# Designing a minibinder for dynein light chain

The target was dynein light chain from Benincaseae.

Target sequence: MNLESRRTTNHPPPSIVKTESTDDRKPSSPSPLSKKIVIKSADMFTDMQKEAIDAAIAAFEKHSVEKDIAEQIKKEFDKNHGPTWHCIVGRNFGSYVTHETNHFVYFYLDQKAILLFKSG

Starting binder: GRIYELVIYIYRDEDDEEFEDWLEHVREVLLEALRSLRRRRRRRRRVPLPVPGPPGVVFRFTYEDQ

Predicted structure:
């Protein structure tokens, strides 16, 4: 049971300027041009999360069918990190999956959700 | 034995002509994930990813090891 509800209280900027620099210290994820990336849930080191995002971007550039996109991402991760990875790409789904520790990420790239996890 | 779960909550999109084909693809991914779980057993964390609203389809596959 995980009760750690993360309060993402972005502090509203005060009208008189809050010198706390509350947002300056947190680099937002880089957004190359028009792509929007939102990581919703992760159990994965940040370098591997970036790798997953990059793999997804590349797969969306090559394929239009979500099945083919997911298959490319999964195959790349099987090759680079060992089997067995599973990937689902779609719009409206949630998940509750058993995965290896440090090998799970669920994120959005624009309006598409990507689930990527290692199992087995 | 331990129980491992693979659950996907899917919200039906009646306006999407490709929705049923996508469902079949999801089912195939989960069946393959079940096969990889059966090949080896490991303790894992489960991370719930709820989405708003009641789901229209739920795929739930379980595996219990020895």
């Amino acid at each position: 049971m995980n009760l750690e509800s993360r309060r993402t209280t972005n502090h509203p900027p005060p009208s008189i300027v809050k010198t706390e620099s509350t947002d300056d210290r947190k680099p937002s994820s880089p957004s190359p041009l028009s792509k929007k990336i939102v990581i919703k849930s992760a159990d994965m080191f940040t370098d591997m999360q970036k790798e997953a995002i990059d793999a997804a971007i590349a797969a969306f550039e090559k394929h239009s069918v979500e099945k083919d996109i997911a298959e490319q991402i999964k195959k790349e991760f099987d090759k680079n990190h060992g089997p067995t990875w599973h990937c689902i790409v779609g719009r409206n789904f949630g998940s509750y999956v058993t995965h290896e520790t440090n090998h799970f990420v669920y994120f959005y790239l624009d309006q598409k959700a990507i689930l990527l996890f290692k199992s087995g | 034995g331990r129980i491992y779960e693979l659950v996907i909550y899917i919200y039906r999109d009646e306006d999407d002509e490709e929705f049923e084909d996508w469902l079949e693809h999801v089912r195939e991914v989960l069946l393959e994930a079940l096969r990889s779980l059966r090949r080896r057993r490991r303790r894992r964390r489960r991370v719930p990813l709820p989405v708003p609203g009641p789901p229209g389809v739920v795929f739930r596959f379980t595996y219990e090891d020895q």

All structures and effects on binding reported here were computed, not measured.

## The first strand and the helix

The first design introduced L to I at position 6, D to S at 13 and L to N at 37, and the predicted interaction weakened. L6 had rested against the target's V97 and F117, whereas I6, branched nearer its backbone, only grazed Y96 and V97. N37 lost most of leucine's contact with target S119, and S13 had no steady partner. The binder also moved, so no single mutation could be blamed. The starting binder remained the parent sequence, the best so far and the basis for further mutations.

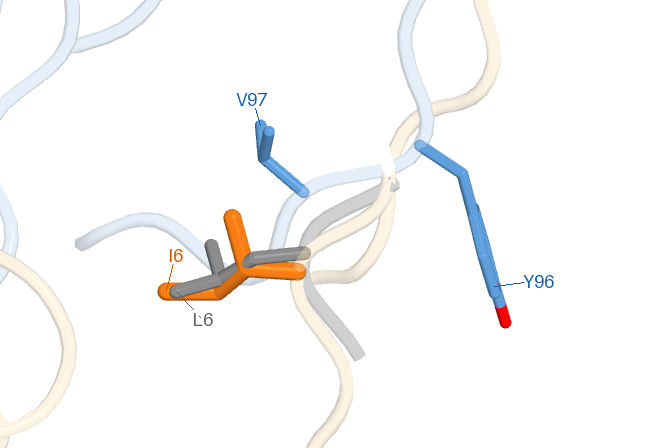
L to I at position 6 beside target Y96 and V97, with the old side chain gray, the new one orange and target residues blue. In every panel, a dashed line is a polar contact in that particular model; the description keeps to bonds found in a majority of the models.

Next came L to E at position 6, L to G at 30 and L to I at 49, flagged as a possible no-op for affinity. E6 gave up target F117 but hydrogen-bonded to the T98 backbone, while binder E5 lost its bonds to T98. G30 shed only a faint contact with target I88. I49 kept leucine's backbone pairing with target S95 and its hydrophobic contact with F104 and Y106. Gains and losses may have cancelled as the binder resettled.

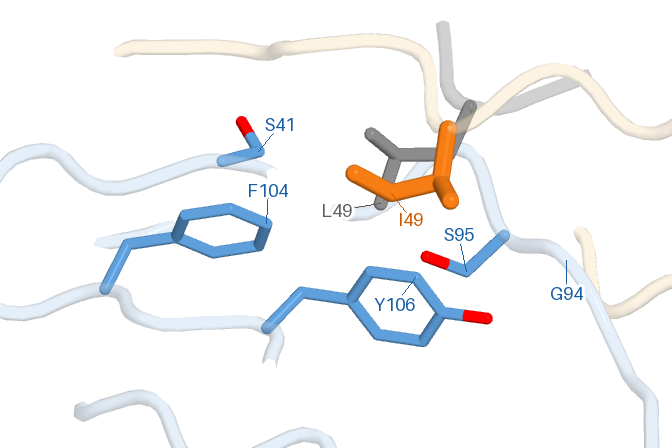
L to I at position 49, with target S95, F104 and Y106.

With E to D at positions 28 and 32, predicted affinity seemingly matched that of the parent sequence. Position 28 had no steady target contact either way. The shorter D32 scarcely reached target H86, where E32 had rested, suggesting that this contact contributed little.

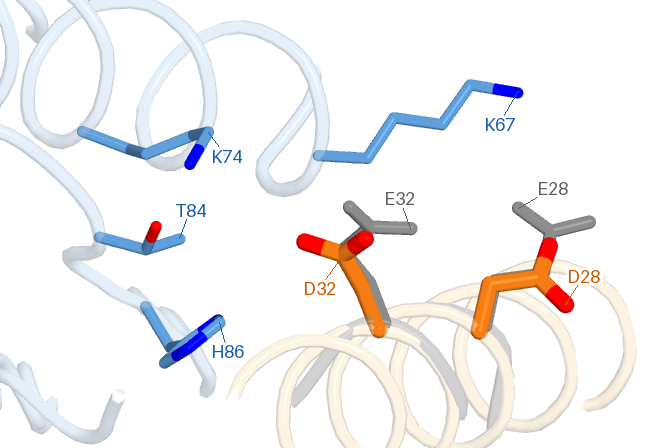
E to D at positions 28 and 32, with target K67, K74, T84 and H86.

With V to F at position 7, V to S at 29 and R to M at 46, the binder was predicted to bind less avidly. Previously, V7 had paired its backbone with target Y96, V29 had covered I88, and R46 had lain over Y96 and T98. Serine would offer I88 less hydrophobic surface, but the variant could not be placed reliably, leaving the cause open.

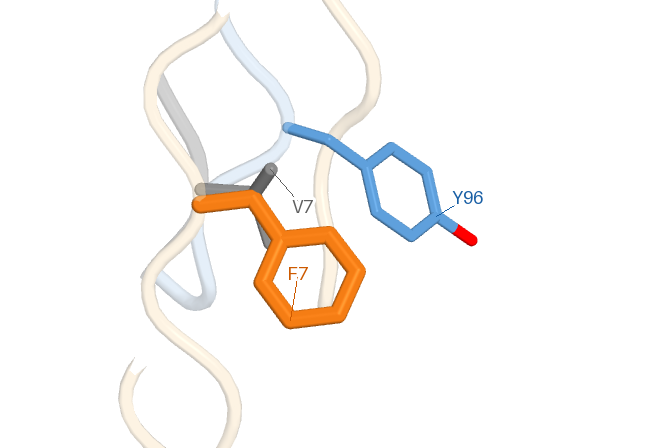
V to F at position 7, with target Y96.

After V to Y at position 7 and A to L at 33, the modelled binder likely bound more loosely. Both residues kept their target partners, Y96 for Y7 and H86 and F117 for L33. However, the binder shifted, its E5 lost hydrogen bonds to target T98, and its L6 left F117. The added bulk may have disturbed the neighbouring fit.

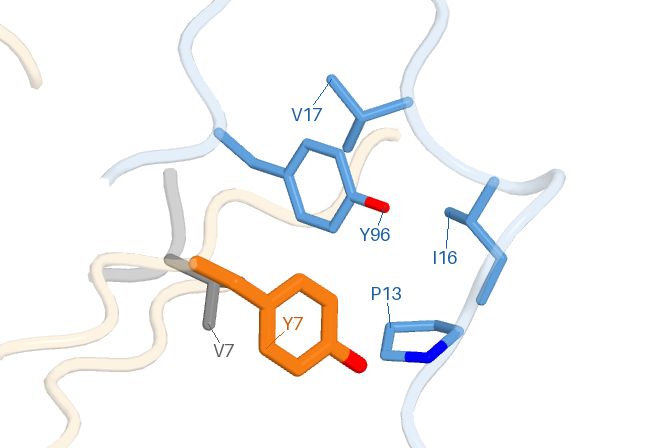
V to Y at position 7, with target P13, I16, V17 and Y96.

Changing V to Y at position 29, R to L at 46 and L to F at 49 seemed to hurt predicted binding severely. Aromatic rings might have crowded the sites where V29 met target I88 and L49 met F104 and Y106, and leucine removed the charge beside Y96 and T98. No trustworthy complex emerged to test these explanations.

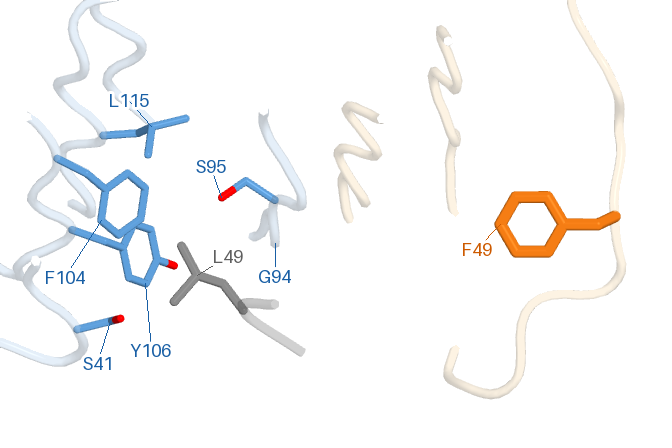
L to F at position 49, with target S95, F104, Y106 and L115.

Once E to D at position 5, L to Q at 6 and Y to D at 9 were introduced, the computed interaction weakened. D5 and D9 still paired with the target backbone at T98 and G94, but Q6 lost leucine's contact with F117, and D9 lacked tyrosine's cover of G94 and S95. Binder R44 and R46 also slipped off target T98. Backbone pairing alone apparently could not make up for the lost side-chain packing.

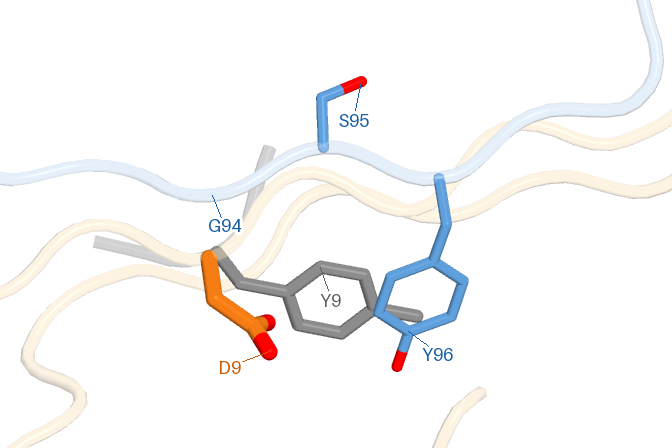
Y to D at position 9, with target G94, S95 and Y96.

H to R at position 25 with R to A at 43 was flagged as probably neutral for predicted affinity. R25 lay against target K67 as histidine had. R43 had only brushed target T101, while A43 paired with its backbone, a bond that needs no long side chain. Neither mutation was kept.

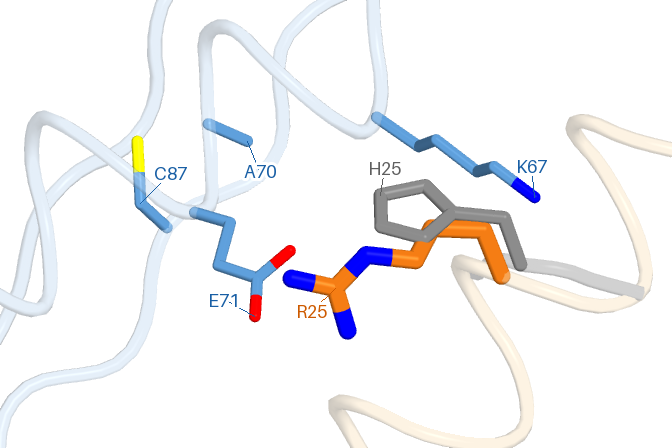
H to R at position 25, with target K67, A70 and E71.

For I to V at position 8 with V to F at 47, predicted affinity appeared level with the parent sequence. The smaller V8 retained target F93 but lost I88 and S95. F47 left valine's site at target H99 and F104 and only skimmed S41 and S95 as the binder moved. The contacts did not explain why these losses cost so little.

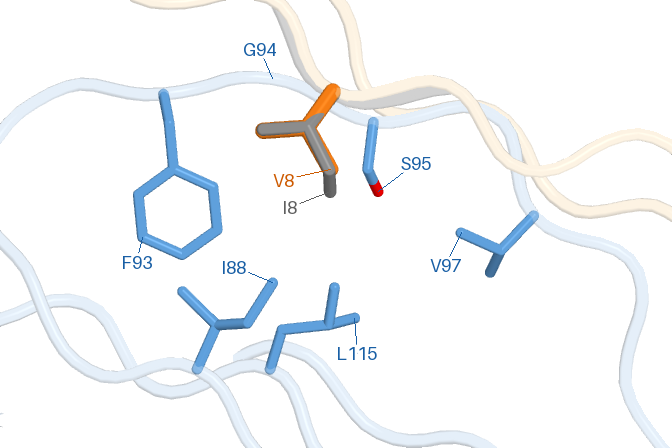
I to V at position 8, with target I88, F93 and S95.

With E to Q at position 5 and I to P at 8, the binder was expected to bind far less avidly, and no dependable arrangement was found. Glutamine could in principle preserve E5's backbone pairing with target T98. Proline was the likelier cause: it lacks a backbone NH and tends to distort strands, and it fell between the binder residues paired with target Y96 and G94.

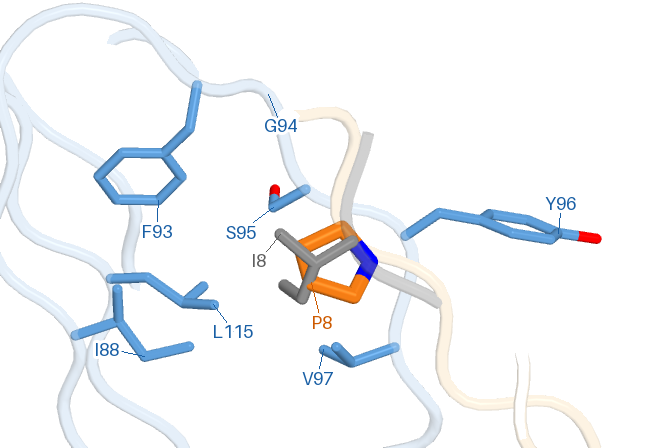
I to P at position 8, with target I88, F93 and G94 to V97.

## The second strand and the loops

After R to Q at position 46 alone, the modelled binder likely bound tighter. Q46 kept arginine's contacts with target Y96 and T98 and added a hydrogen bond to T98, suggesting that a shorter, neutral amide suited this partly polar surface. Nearby, binder R43 gained a backbone hydrogen bond to target T101, and R45 settled against H99. This design became the parent sequence.

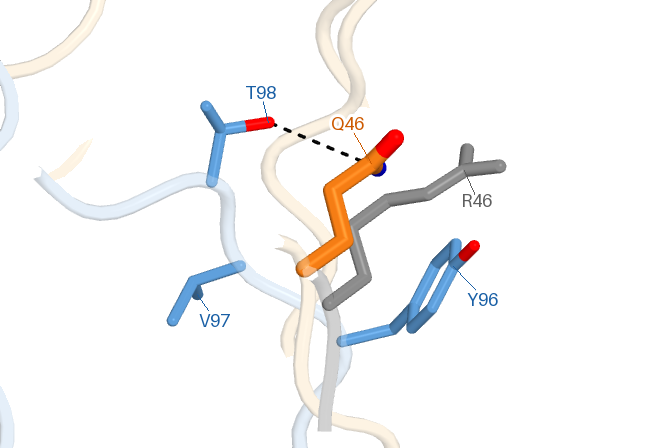
R to Q at position 46, with target Y96, V97 and T98.

Changing V to T at position 47 and L to I at 49 seemed to help predicted binding, and both were carried forward. T47 touched the target only lightly, while I49 gave up leucine's S95 pairing and took valine's former place against H99 and F104. Binder R44 gained backbone bonds to target T101. Isoleucine at 49 had already appeared in a neutral design, so the gain may have reflected threonine or the combined rearrangement.

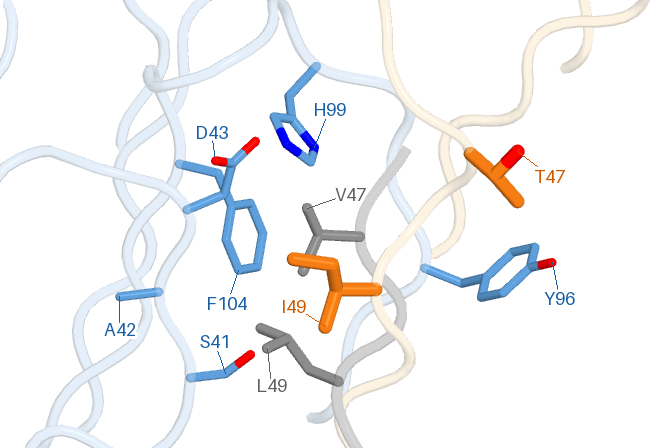
V to T at position 47 and L to I at 49, with target Y96, H99 and F104.

Once R to E at position 12, H to W at 25 and V to K at 51 were introduced, the predicted interaction strengthened, giving a new parent sequence. R12 had lacked a steady partner, but E12 hydrogen-bonded to the target backbone at R91 and N92, despite lying near the like-charged E66. The broader W25 extended histidine's contact with target K67 to A70 and I88. K51 traded valine's contacts with target S95 and Y106 for hydrogen bonds to N92 and Y108 and packing along F93 and G94. Any of these could have contributed.

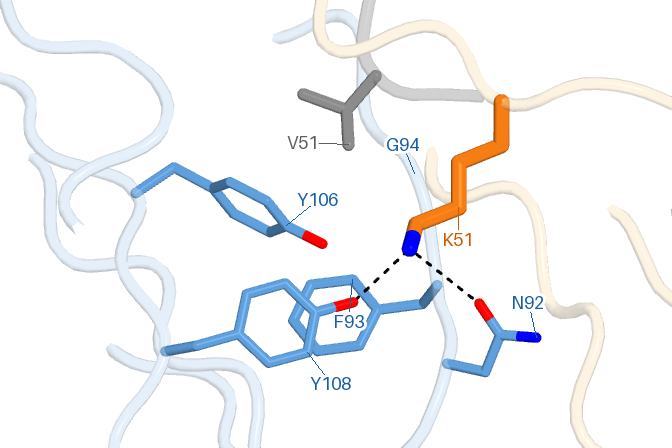
V to K at position 51, with target N92, F93, G94 and Y108.

Y to Q at position 11 raised a flag for possible affinity loss in the prediction. Y11 had paired with the backbone of target N92 and lain against N92 and F93, whereas Q11 kept only a hydrogen bond to N92. Binder E12 also lost hold of target R91, so the ring probably helped to seat the whole loop. Tyrosine was retained.

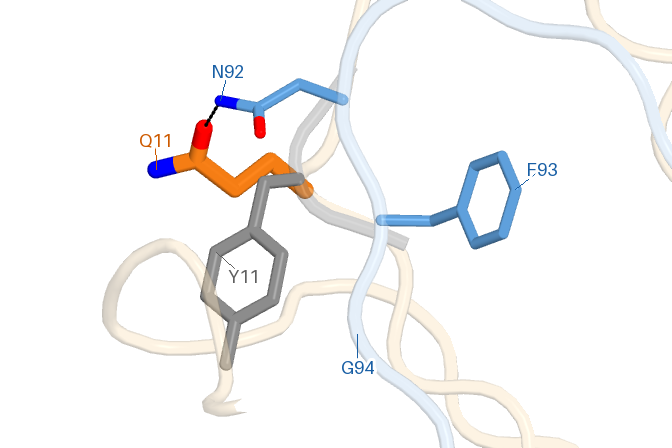
Y to Q at position 11, with target N92, F93 and G94.

## The helix and its neighbours

The design with E to Q at position 32 seemingly had the same computed affinity as the parent sequence. Q32 made only slight contact with target H86, while binder S36 and R39 gained hydrogen bonds to target S119 and T84. Together with the earlier aspartate, this suggested that neither the charge nor close contact with H86 was essential here.

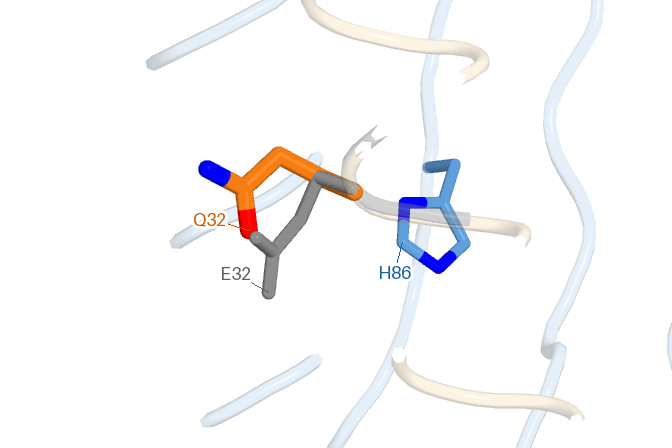
E to Q at position 32, with target H86.

With W to Q at position 22, the binder was predicted to bind much less avidly. Q22 preserved a hydrogen bond to target E66 but lost tryptophan's bond to the V89 backbone and its cover of G90. Binder E12 left target R91, and a new salt bridge from binder D13 to R91 did not compensate. Glycine leaves the backbone exposed, which probably suited a flat ring carrying its own hydrogen-bond donor.

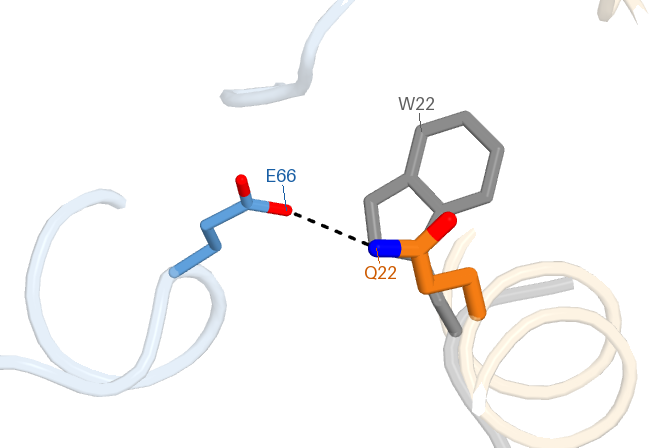
W to Q at position 22, with target E66.

After I to R at position 3, S to V at 36 and F to L at 59, the modelled binder likely bound more loosely. R3 made a new but faint contact with target T98, and position 59 stayed clear of the target. V36 lost serine's hydrogen bond to target H86, kept T84 and S119, and reached G120. Binder Y4 and V7 lost packing against target T98 and Y96, hinting at a disturbed first strand.

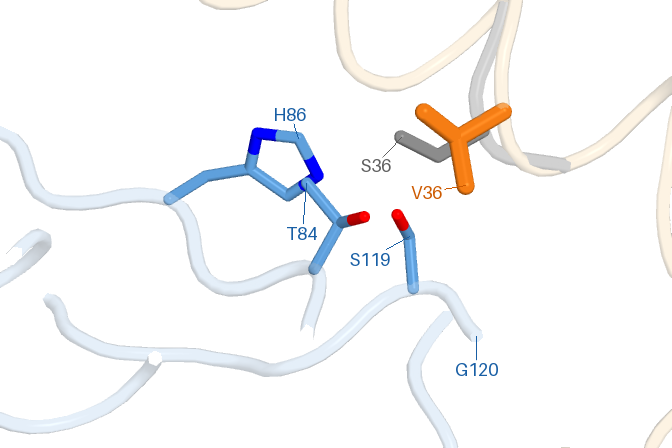
S to V at position 36, with target T84, H86, S119 and G120.

Combining S to V at position 36, L to I at 37 and P to E at 48 seemed to do nothing to predicted binding. V36 made the same exchange as before, I37 added target S119 to leucine's contact with T98, and E48 rested on Y96 as proline had. Valine at 36 was thus tolerable in this setting, which pointed tentatively to position 3 or 59 as the source of the preceding loss. The parent sequence stood.

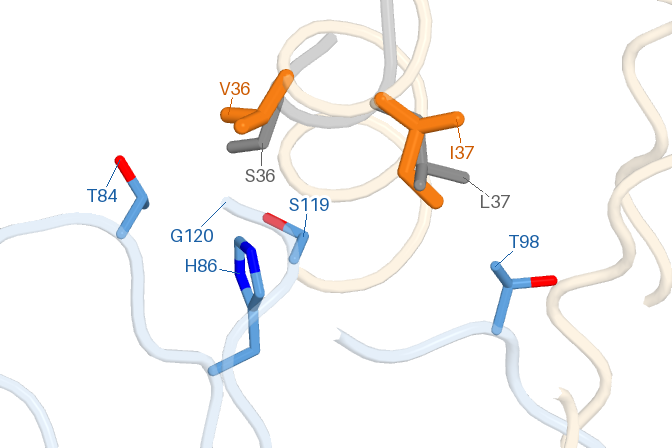
S to V at position 36 and L to I at 37, with target T84, H86, T98, S119 and G120.

## The whole interface

The best design carried R to E at position 12, H to W at 25, R to Q at 46, V to T at 47, L to I at 49 and V to K at 51. It was predicted to bind far better than the starting binder, with a confidently modelled interface.

Final binder: GRIYELVIYIYEDEDDEEFEDWLEWVREVLLEALRSLRRRRRRRRQTPIPKPGPPGVVFRFTYEDQ

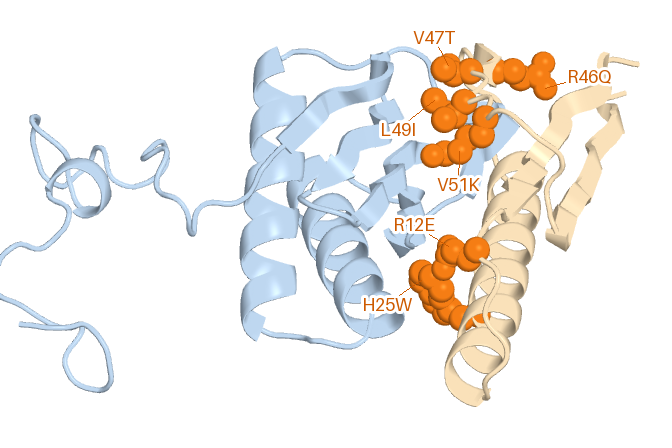
The final complex, with the target pale blue, the binder pale orange and side chains that differ from the start as orange spheres.

The predictions favored a binder that flanked the target's G94 to H99 strand with backbone pairing, through positions 5, 7 and 9 on one side and 45, 47 and 49 on the other. Aliphatic residues at binder positions 6, 8, 26 and 29 covered target V97, F117, F93 and I88, although glutamate at 6 and valine at 8 were tolerated in combinations.

Single mutations gave the clearest preferences: tryptophan at binder position 22 over target V89 and G90, tyrosine at 11 against N92 and F93, and glutamine at 46 bonding to T98. Support for the acidic E12, aromatic W25, small polar T47, aliphatic I49 and long, hydrogen-bonding K51 came only from grouped mutations. Binder positions 28, 32 and 43 appeared permissive.

The predictions argued against replacing the rings at binder positions 11 and 22 with glutamine. Less certainly, because other mutations accompanied them, they disfavored proline in the first strand, aspartate at 9, and added bulk at 7, 29, 33 or 49.